Our target is a 2OG-Fe(II) oxygenase from Pseudomonadota, or possibly one domain of it.

The target sequence: MPDFLTQRQTQALATECMAMYAAQLLTPARVGAKRAATLLRGDSTRWFQPDALSPRQQTFADRIEALQMALNRELFLGLVDSESHYAVYRPGTGYTRHLDCLRNNDSRVISAVFYLNEAWQDVEGGALRLYLADQTHHDVFPRAGTLLLFLSAQFEHEVLPATRDRMSIACWMRQRV

The starting design, a 72-residue minibinder: QEFEVDEREVRIVEDDDGRRRVEAVIFRDEDGKILALIFFEGSPDDDDDDEDEAADDFDDEFRLFLRDLRRQ

Predicted starting complex, target first:
């Protein structure tokens, strides 16, 4: 498979994410409607604002729109929009095992994660651990340029702790509720 | 189980540096609905400056992949 984004496009997103994090523009993430989730989820996030995307965020959003069109055409998923945020995990932080879509009251269908970390080594940890129905798992390390797609309601996963800062873009493609 | 895994394909490709990537994992429920899971790992050595051509190439391969996934 060719790359989802070029190396230059990936580096541009990583630079923006790091700059926003250093400027304290990311805030601790929450689970659901409440802010009492820092024990379960250790990242800081910044939602992309659909009416005020940066040029680099617009490049990412355009590529996600192309994915949505292909998914709708070939798999008939009825995807109508998406929501995205930057995520940064500090060393030693993670995200406990969860689903992205919690039953029928959630419009999320496809989870997409794009990784921004140059020169990542497996010994640094930080894998997304994807739990499979046969009680096994698969670890995806957060190397820059990697795109991960999965059904939001079907695949439990967690973020394992790393020894360095871990940057990503999380995106959810949604159906009309 | 609310769903049953009938078919699973894990495709792992090694690059010249010995790095592995997963291209696809395919799951189906009891009714044969596709629950497809797709993994794409980028190549940091791609130096093509034509970003529009690279995007079109990805989109074409992704459509073919989804079409093949639906048939299997």

Every structure and binding outcome we discuss is computed, and none has been measured.

We begin with L35V+L37W+F58W. The binder's L35 and L37, on its third strand, graze the target around L151 and L149, while F58, on its helix, rests against target M1 through F4 and L67. Note that this variant is expected to weaken the complex, so we keep the starting design. The model cannot place it reliably. Two new tryptophans may be too much bulk, but we cannot single out a change.

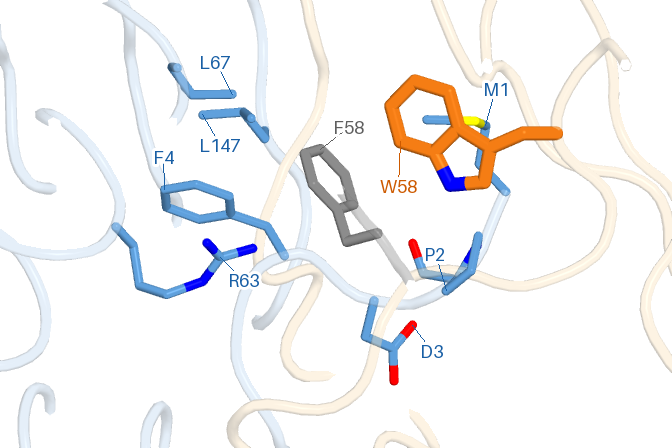
F58W, with the variant laid onto the earlier pose near target M1 to F4 and L67; in all close-ups the old side chain is gray, the new one orange and the target's residues blue. These views use one predicted model apiece and draw its polar contacts as dashes; the text goes by what most predictions agree on, which may be fewer bonds.

Next is F40Y+G42S. The binder's F40, on the third strand, brushes target T146 and L147, and G42, in the following loop, just reaches target D3. For this pair, predicted binding is much higher, and it becomes the best design so far. Y40 hydrogen-bonds to target H138, and S42 bonds to target D3 through both backbone and side chain. Binder V5 and I34 also gain contact with target F155 and L75, respectively. The added hydroxyls plausibly help anchor this end of the strand, though the credit is shared.

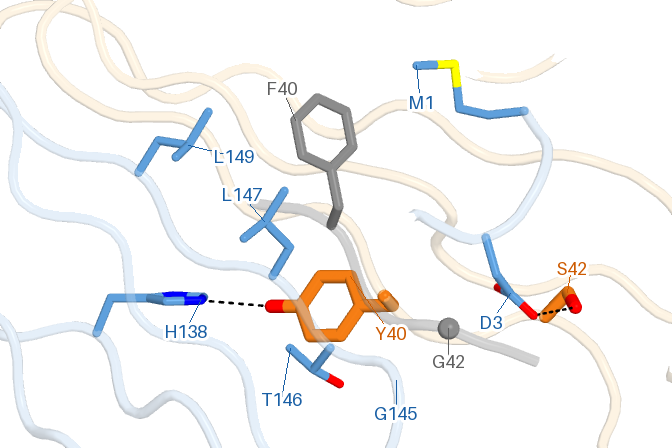
F40Y+G42S, with target D3, H138, T146 and L147.

Now consider I38L+E51D. The binder's I38 lies against target V140 and L148, and E51, in a loop, makes a hydrogen bond to target T6 and a salt bridge to target R8. These changes severely compromise predicted affinity, and we drop them. No dependable bound arrangement emerges. Leucine branches differently and aspartate has a shorter reach, but we cannot tell whether either explains it.

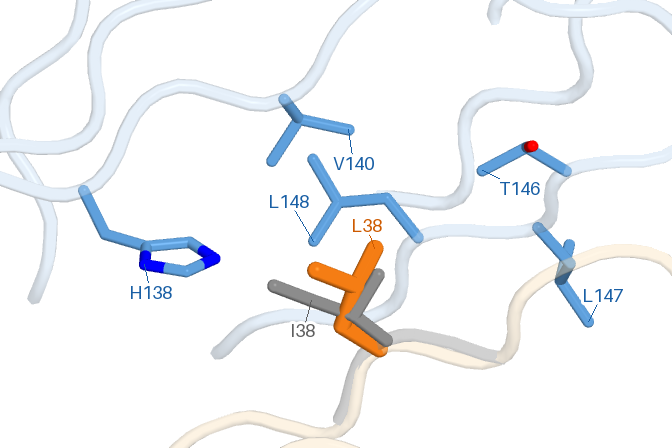
I38L, with target V140 and L148.

In Y40T+E61I, we replace the binder tyrosine that bonds to target H138 and a helix glutamate that touches target M1 and P2. Per the model, binding moves sharply downward from the best design so far, which we retain. The binder's placement becomes uncertain. Threonine is probably too short to stand in for tyrosine, and isoleucine, branched close to the backbone, may suit the helix poorly.

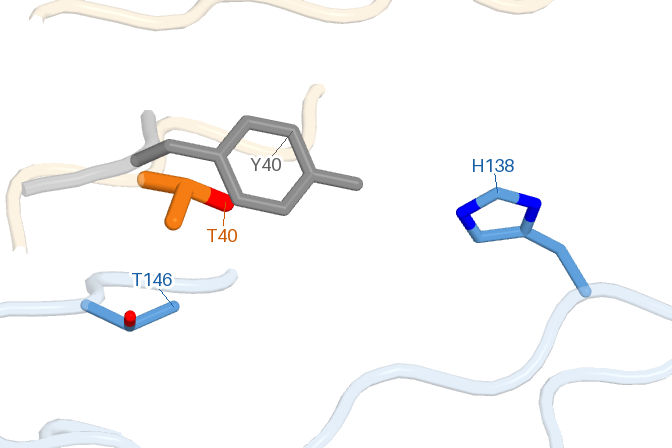
Y40T, with target H138 and T146.

We turn to R8Y+L35T+R63E. The binder's R8 skims target H138, L35 shares a backbone hydrogen bond with target L151, and R63 sits near the like charge of target R73. This variant is expected to leave the complex about as strong, and we do not adopt it. Y8 remains peripheral, and T35 keeps the backbone bond. E63 forms a salt bridge with target R73 but now faces the like charge of target E74, so the reversal may just exchange one repulsion for another.

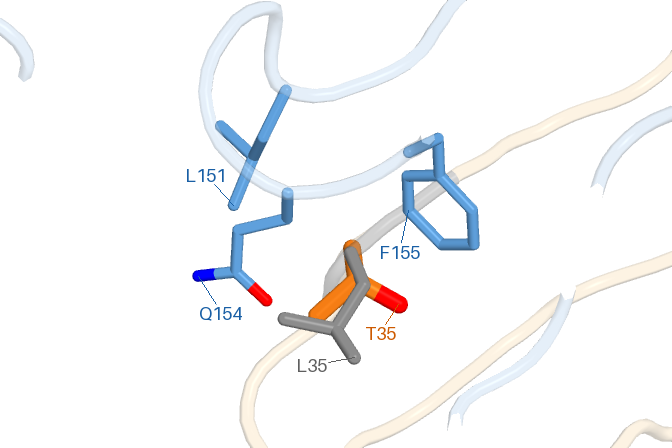
L35T, with target L151, Q154 and F155.

Then comes E41P+F58W. The binder's E41, just past the third strand, touches target R143 and G145 and hydrogen-bonds to T146. Binder F58 contacts the target's first residues, along with R63 and L67. Here modelled binding is higher, and we carry both changes forward. P41 rests on target G145, while W58 reaches target A66 and hydrogen-bonds to the backbone of target P2. Proline may stiffen the loop, and tryptophan offers a larger ring with a hydrogen-bond donor. Either could offset the salt bridge lost between binder D59 and target R63. Tryptophan at 58 is therefore not, by itself, a sufficient explanation for our first result.

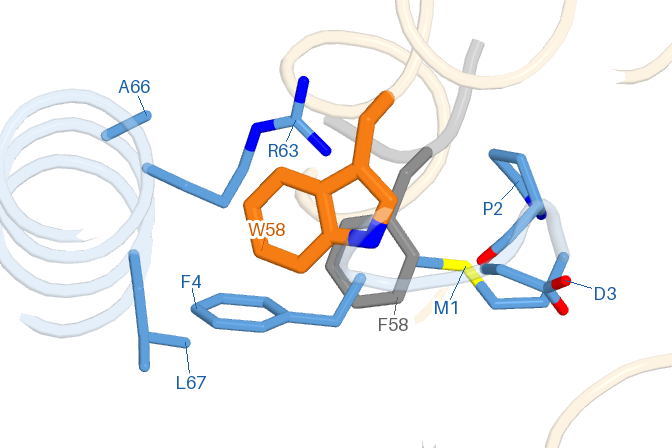
F58W, with target P2, F4, A66 and L67.

With S43P+E51D, we alter two binder loop residues: S43 has no lasting target contact, and E51 pairs with target R8. The changes largely spare predicted affinity, and the best design so far stands. Neither new residue holds on to the target, which suggests that the salt bridge is dispensable here.

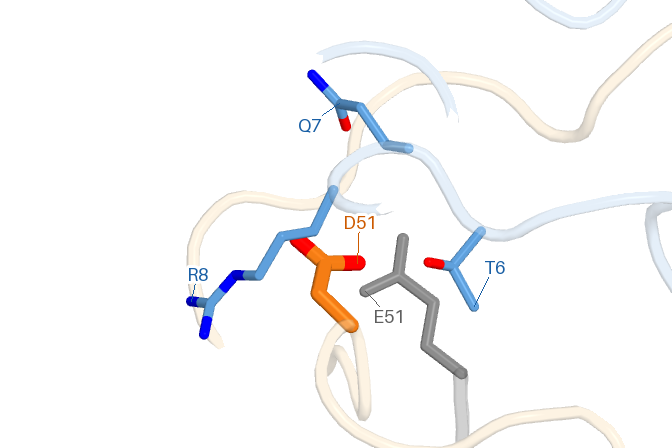
E51D, with the old binder laid onto the new pose beside target T6, Q7 and R8.

Next we have D52H+R70M. The binder's D52 lightly touches target T6 and R8. Binder R70, just beyond the helix, makes a salt bridge and a hydrogen bond with target E74 and leans on L75 and F76. Per the model, binding moves neither up nor down appreciably, so we keep neither change. H52 settles against target T6, and M70 retains only target L75. Either the arginine's polar contacts contribute little, or the histidine compensates.

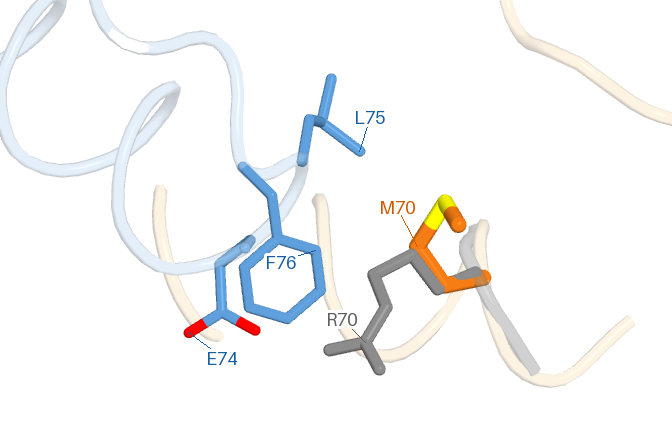
R70M, with target E74, L75 and F76.

Take P41I+E51D, which replaces the binder proline resting on target G145 and again shortens the glutamate paired with target R8. Note that this combination is expected to weaken the complex greatly, and we set it aside. The model finds no convincing way to dock it. Since E51D was tolerated alongside S43P, suspicion falls on isoleucine, which may fit this loop less well than proline or the original glutamate.

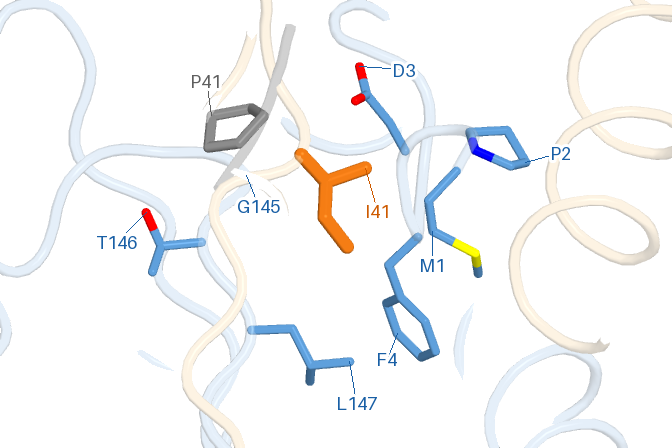
P41I, with the variant laid onto the earlier pose near target G145, T146 and L147.

Now we try D6A+S43P+E51D. The binder's D6, on its first strand, and S43 make no persistent target contact, while E51 still pairs with target R8. For this trio, computed binding is higher, giving a new best design so far. A6 and D51 stay clear of the target, and P43 only grazes target Q7. Because S43P+E51D alone made little difference, D6A appears to tip the balance in this setting. The contacts do not explain why, although removing a charge from a very acidic binder might help.

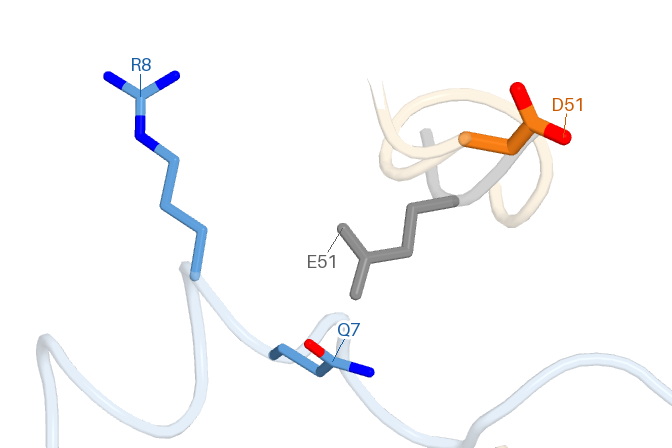
E51D, with target Q7 and R8.

In I38L+D47N+A54S, the binder's I38 contacts target V140 and L148, while D47 in the loop and A54 in the helix have no regular partner. These changes leave predicted affinity roughly intact and are not kept. L38 touches the same target residues, N47 stays free, and S54 brushes target T6. Leucine can apparently serve here, even alongside D51, so the earlier large loss with I38L+E51D seems to depend on the surrounding sequence.

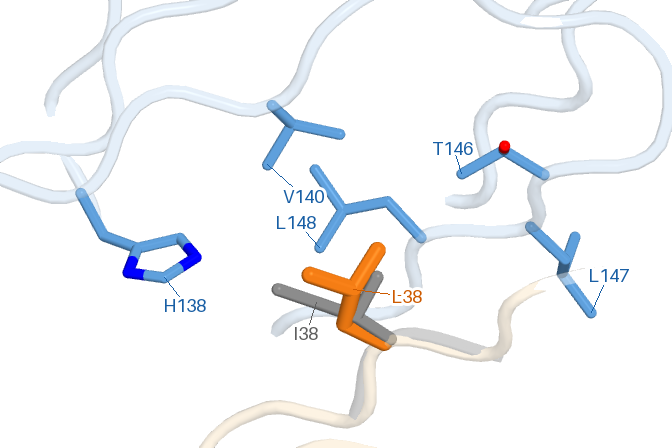
I38L, with target V140, L148 and neighbouring residues.

We move to L35K+A54S. The binder's L35 bonds to the backbone of target L151 and touches F155, while A54 is out of contact. Per the model, binding holds level with the best design so far, which stays. K35 preserves both interactions, and S54 finds no partner. As with threonine, the backbone bond survives, suggesting that it matters more than the particular side chain.

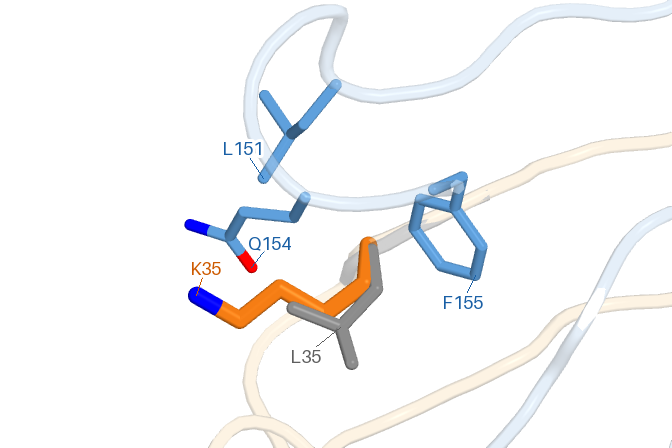
L35K, with target L151, Q154 and F155.

Consider W58F+L69I. The binder's W58 spans target M1, P2, F4, R63, A66 and L67, and now bonds to the backbone of target D3. Binder L69 does not engage the target. We expect an essentially unchanged complex from this prediction, and we retain W58 and L69. F58 loses the hydrogen bond and contact with target M1, A66 and L67, while I69 remains uninvolved. Either aromatic ring seems adequate, which hints that P41 mattered in the earlier gain from E41P+F58W.

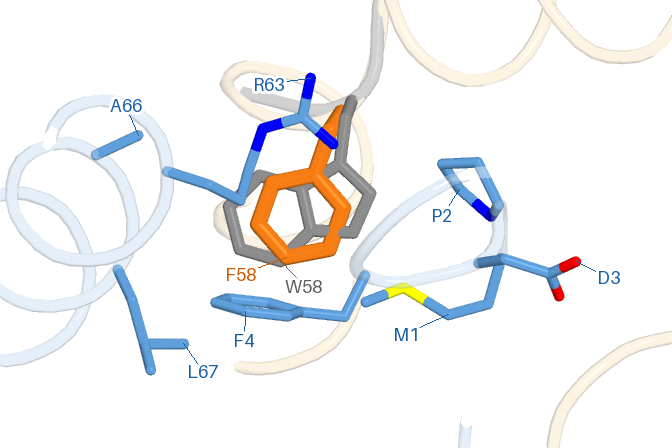
W58F, with target P2, D3, F4, R63 and L67.

Next is I34G+I38V+F39L. The binder's I34 touches target L75, and I38 touches target V140 and L148. Binder F39 lies against target M1 and L147, sharing a backbone hydrogen bond with the latter. For this variant, predicted binding is much lower, and we discard it. G34 loses target L75, V38 loses target L148, and L39 loses target M1, although its backbone bond remains. All three side chains shrink, so reduced hydrophobic packing is a likely cause, and glycine may also loosen the approach to the strand.

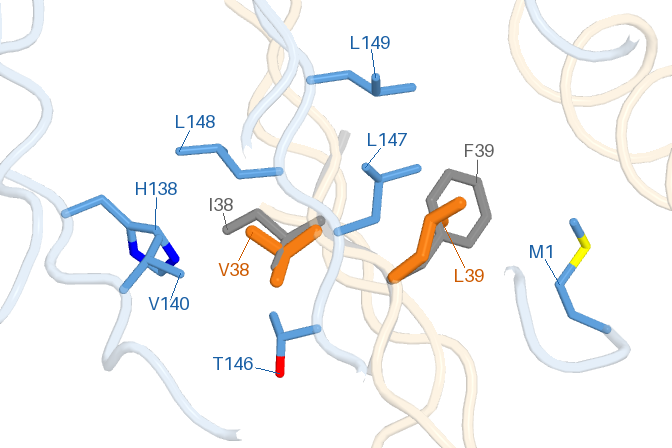
I38V+F39L, with target M1, V140, L147 and L148.

With D45G+D47N, we remove charges from the binder's acidic loop, where D45 skims target Q7 and D47 has no stable contact. These changes have little effect on predicted affinity and are not adopted. G45 still skims target Q7, and N47 stays free. Removing negative charge is evidently no general recipe for improvement.

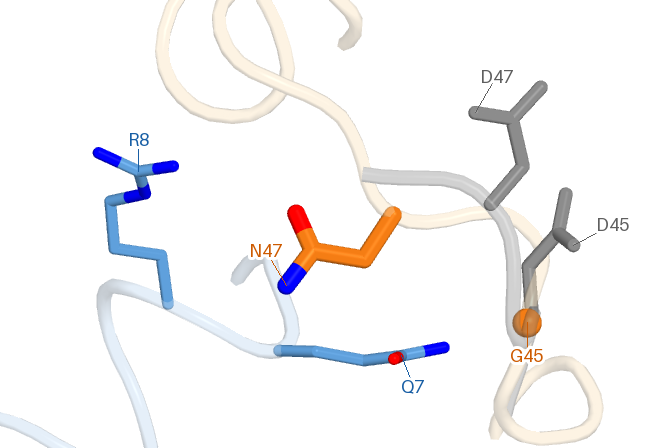
D45G+D47N, with target Q7 and R8.

Now take F3G+A36T. The binder's F3 hydrogen-bonds through its backbone to target Q154, and A36 sits against target F150 and F155. Per the model, binding shows no clear movement, so the best design so far remains. G3 keeps the bond, which needs no side chain. T36 keeps target F150 and trades F155 for L130, suggesting room for a slightly larger residue.

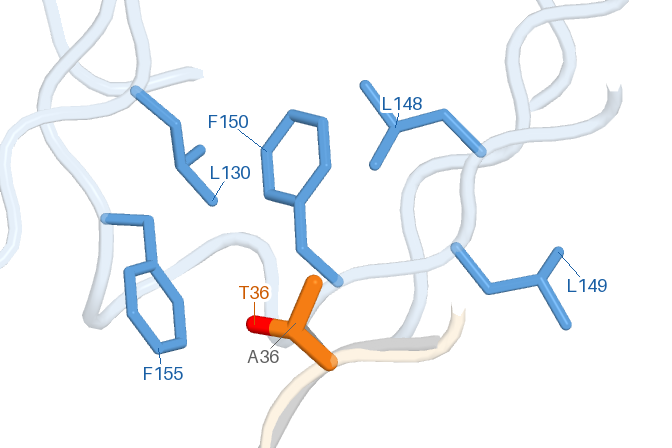
A36T, with target L130, F150 and F155.

Our overall best design therefore carries D6A+F40Y+E41P+G42S+S43P+E51D+F58W. It is predicted to bind far better than the starting design, and the model is confident in its interface.

Its sequence: QEFEVAEREVRIVEDDDGRRRVEAVIFRDEDGKILALIFYPSPPDDDDDDDDEAADDWDDEFRLFLRDLRRQ

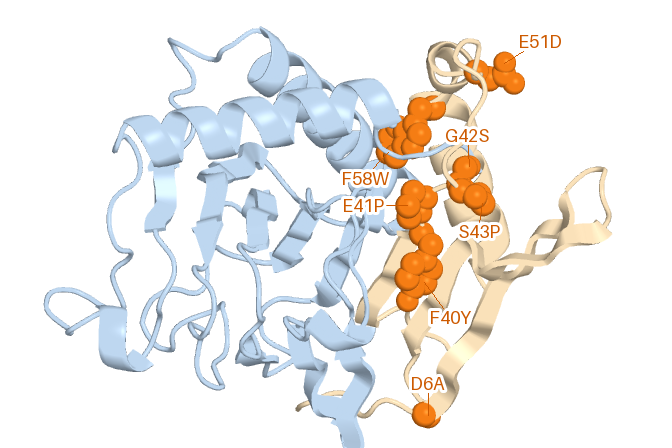
The whole final complex, with the target in pale blue, the binder in pale orange and the side chains that differ from the start as orange spheres.

So what does this target want? The predictions favor a binder strand whose positions 35, 37 and 39 pair through the backbone with target L151, L149 and L147. Position 35 accepts varied side chains, but the neighbouring hydrophobic bulk is best preserved: isoleucine at 34, isoleucine or sometimes leucine at 38, and phenylalanine at 39. At the strand's end, they favor tyrosine at 40, proline at 41 and serine at 42, the serine bonding to target D3. Y40 ends up against target T146, so its earlier bond to H138 may not be essential.

On the binder's helix, the predictions favor an aromatic ring at 58, with F62, F65 and L66 covering target M1 and the hydrophobic face formed by L67, A70 and L71. Away from the contacts, they favor alanine at 6. The salt bridges from binder positions 51 and 70 look negotiable. The things to avoid, each seen only in combination with other changes, are shrinking 34, 38 and 39 together, tryptophan at 37 with valine at 35, threonine at 40 with isoleucine at 61, and isoleucine at 41.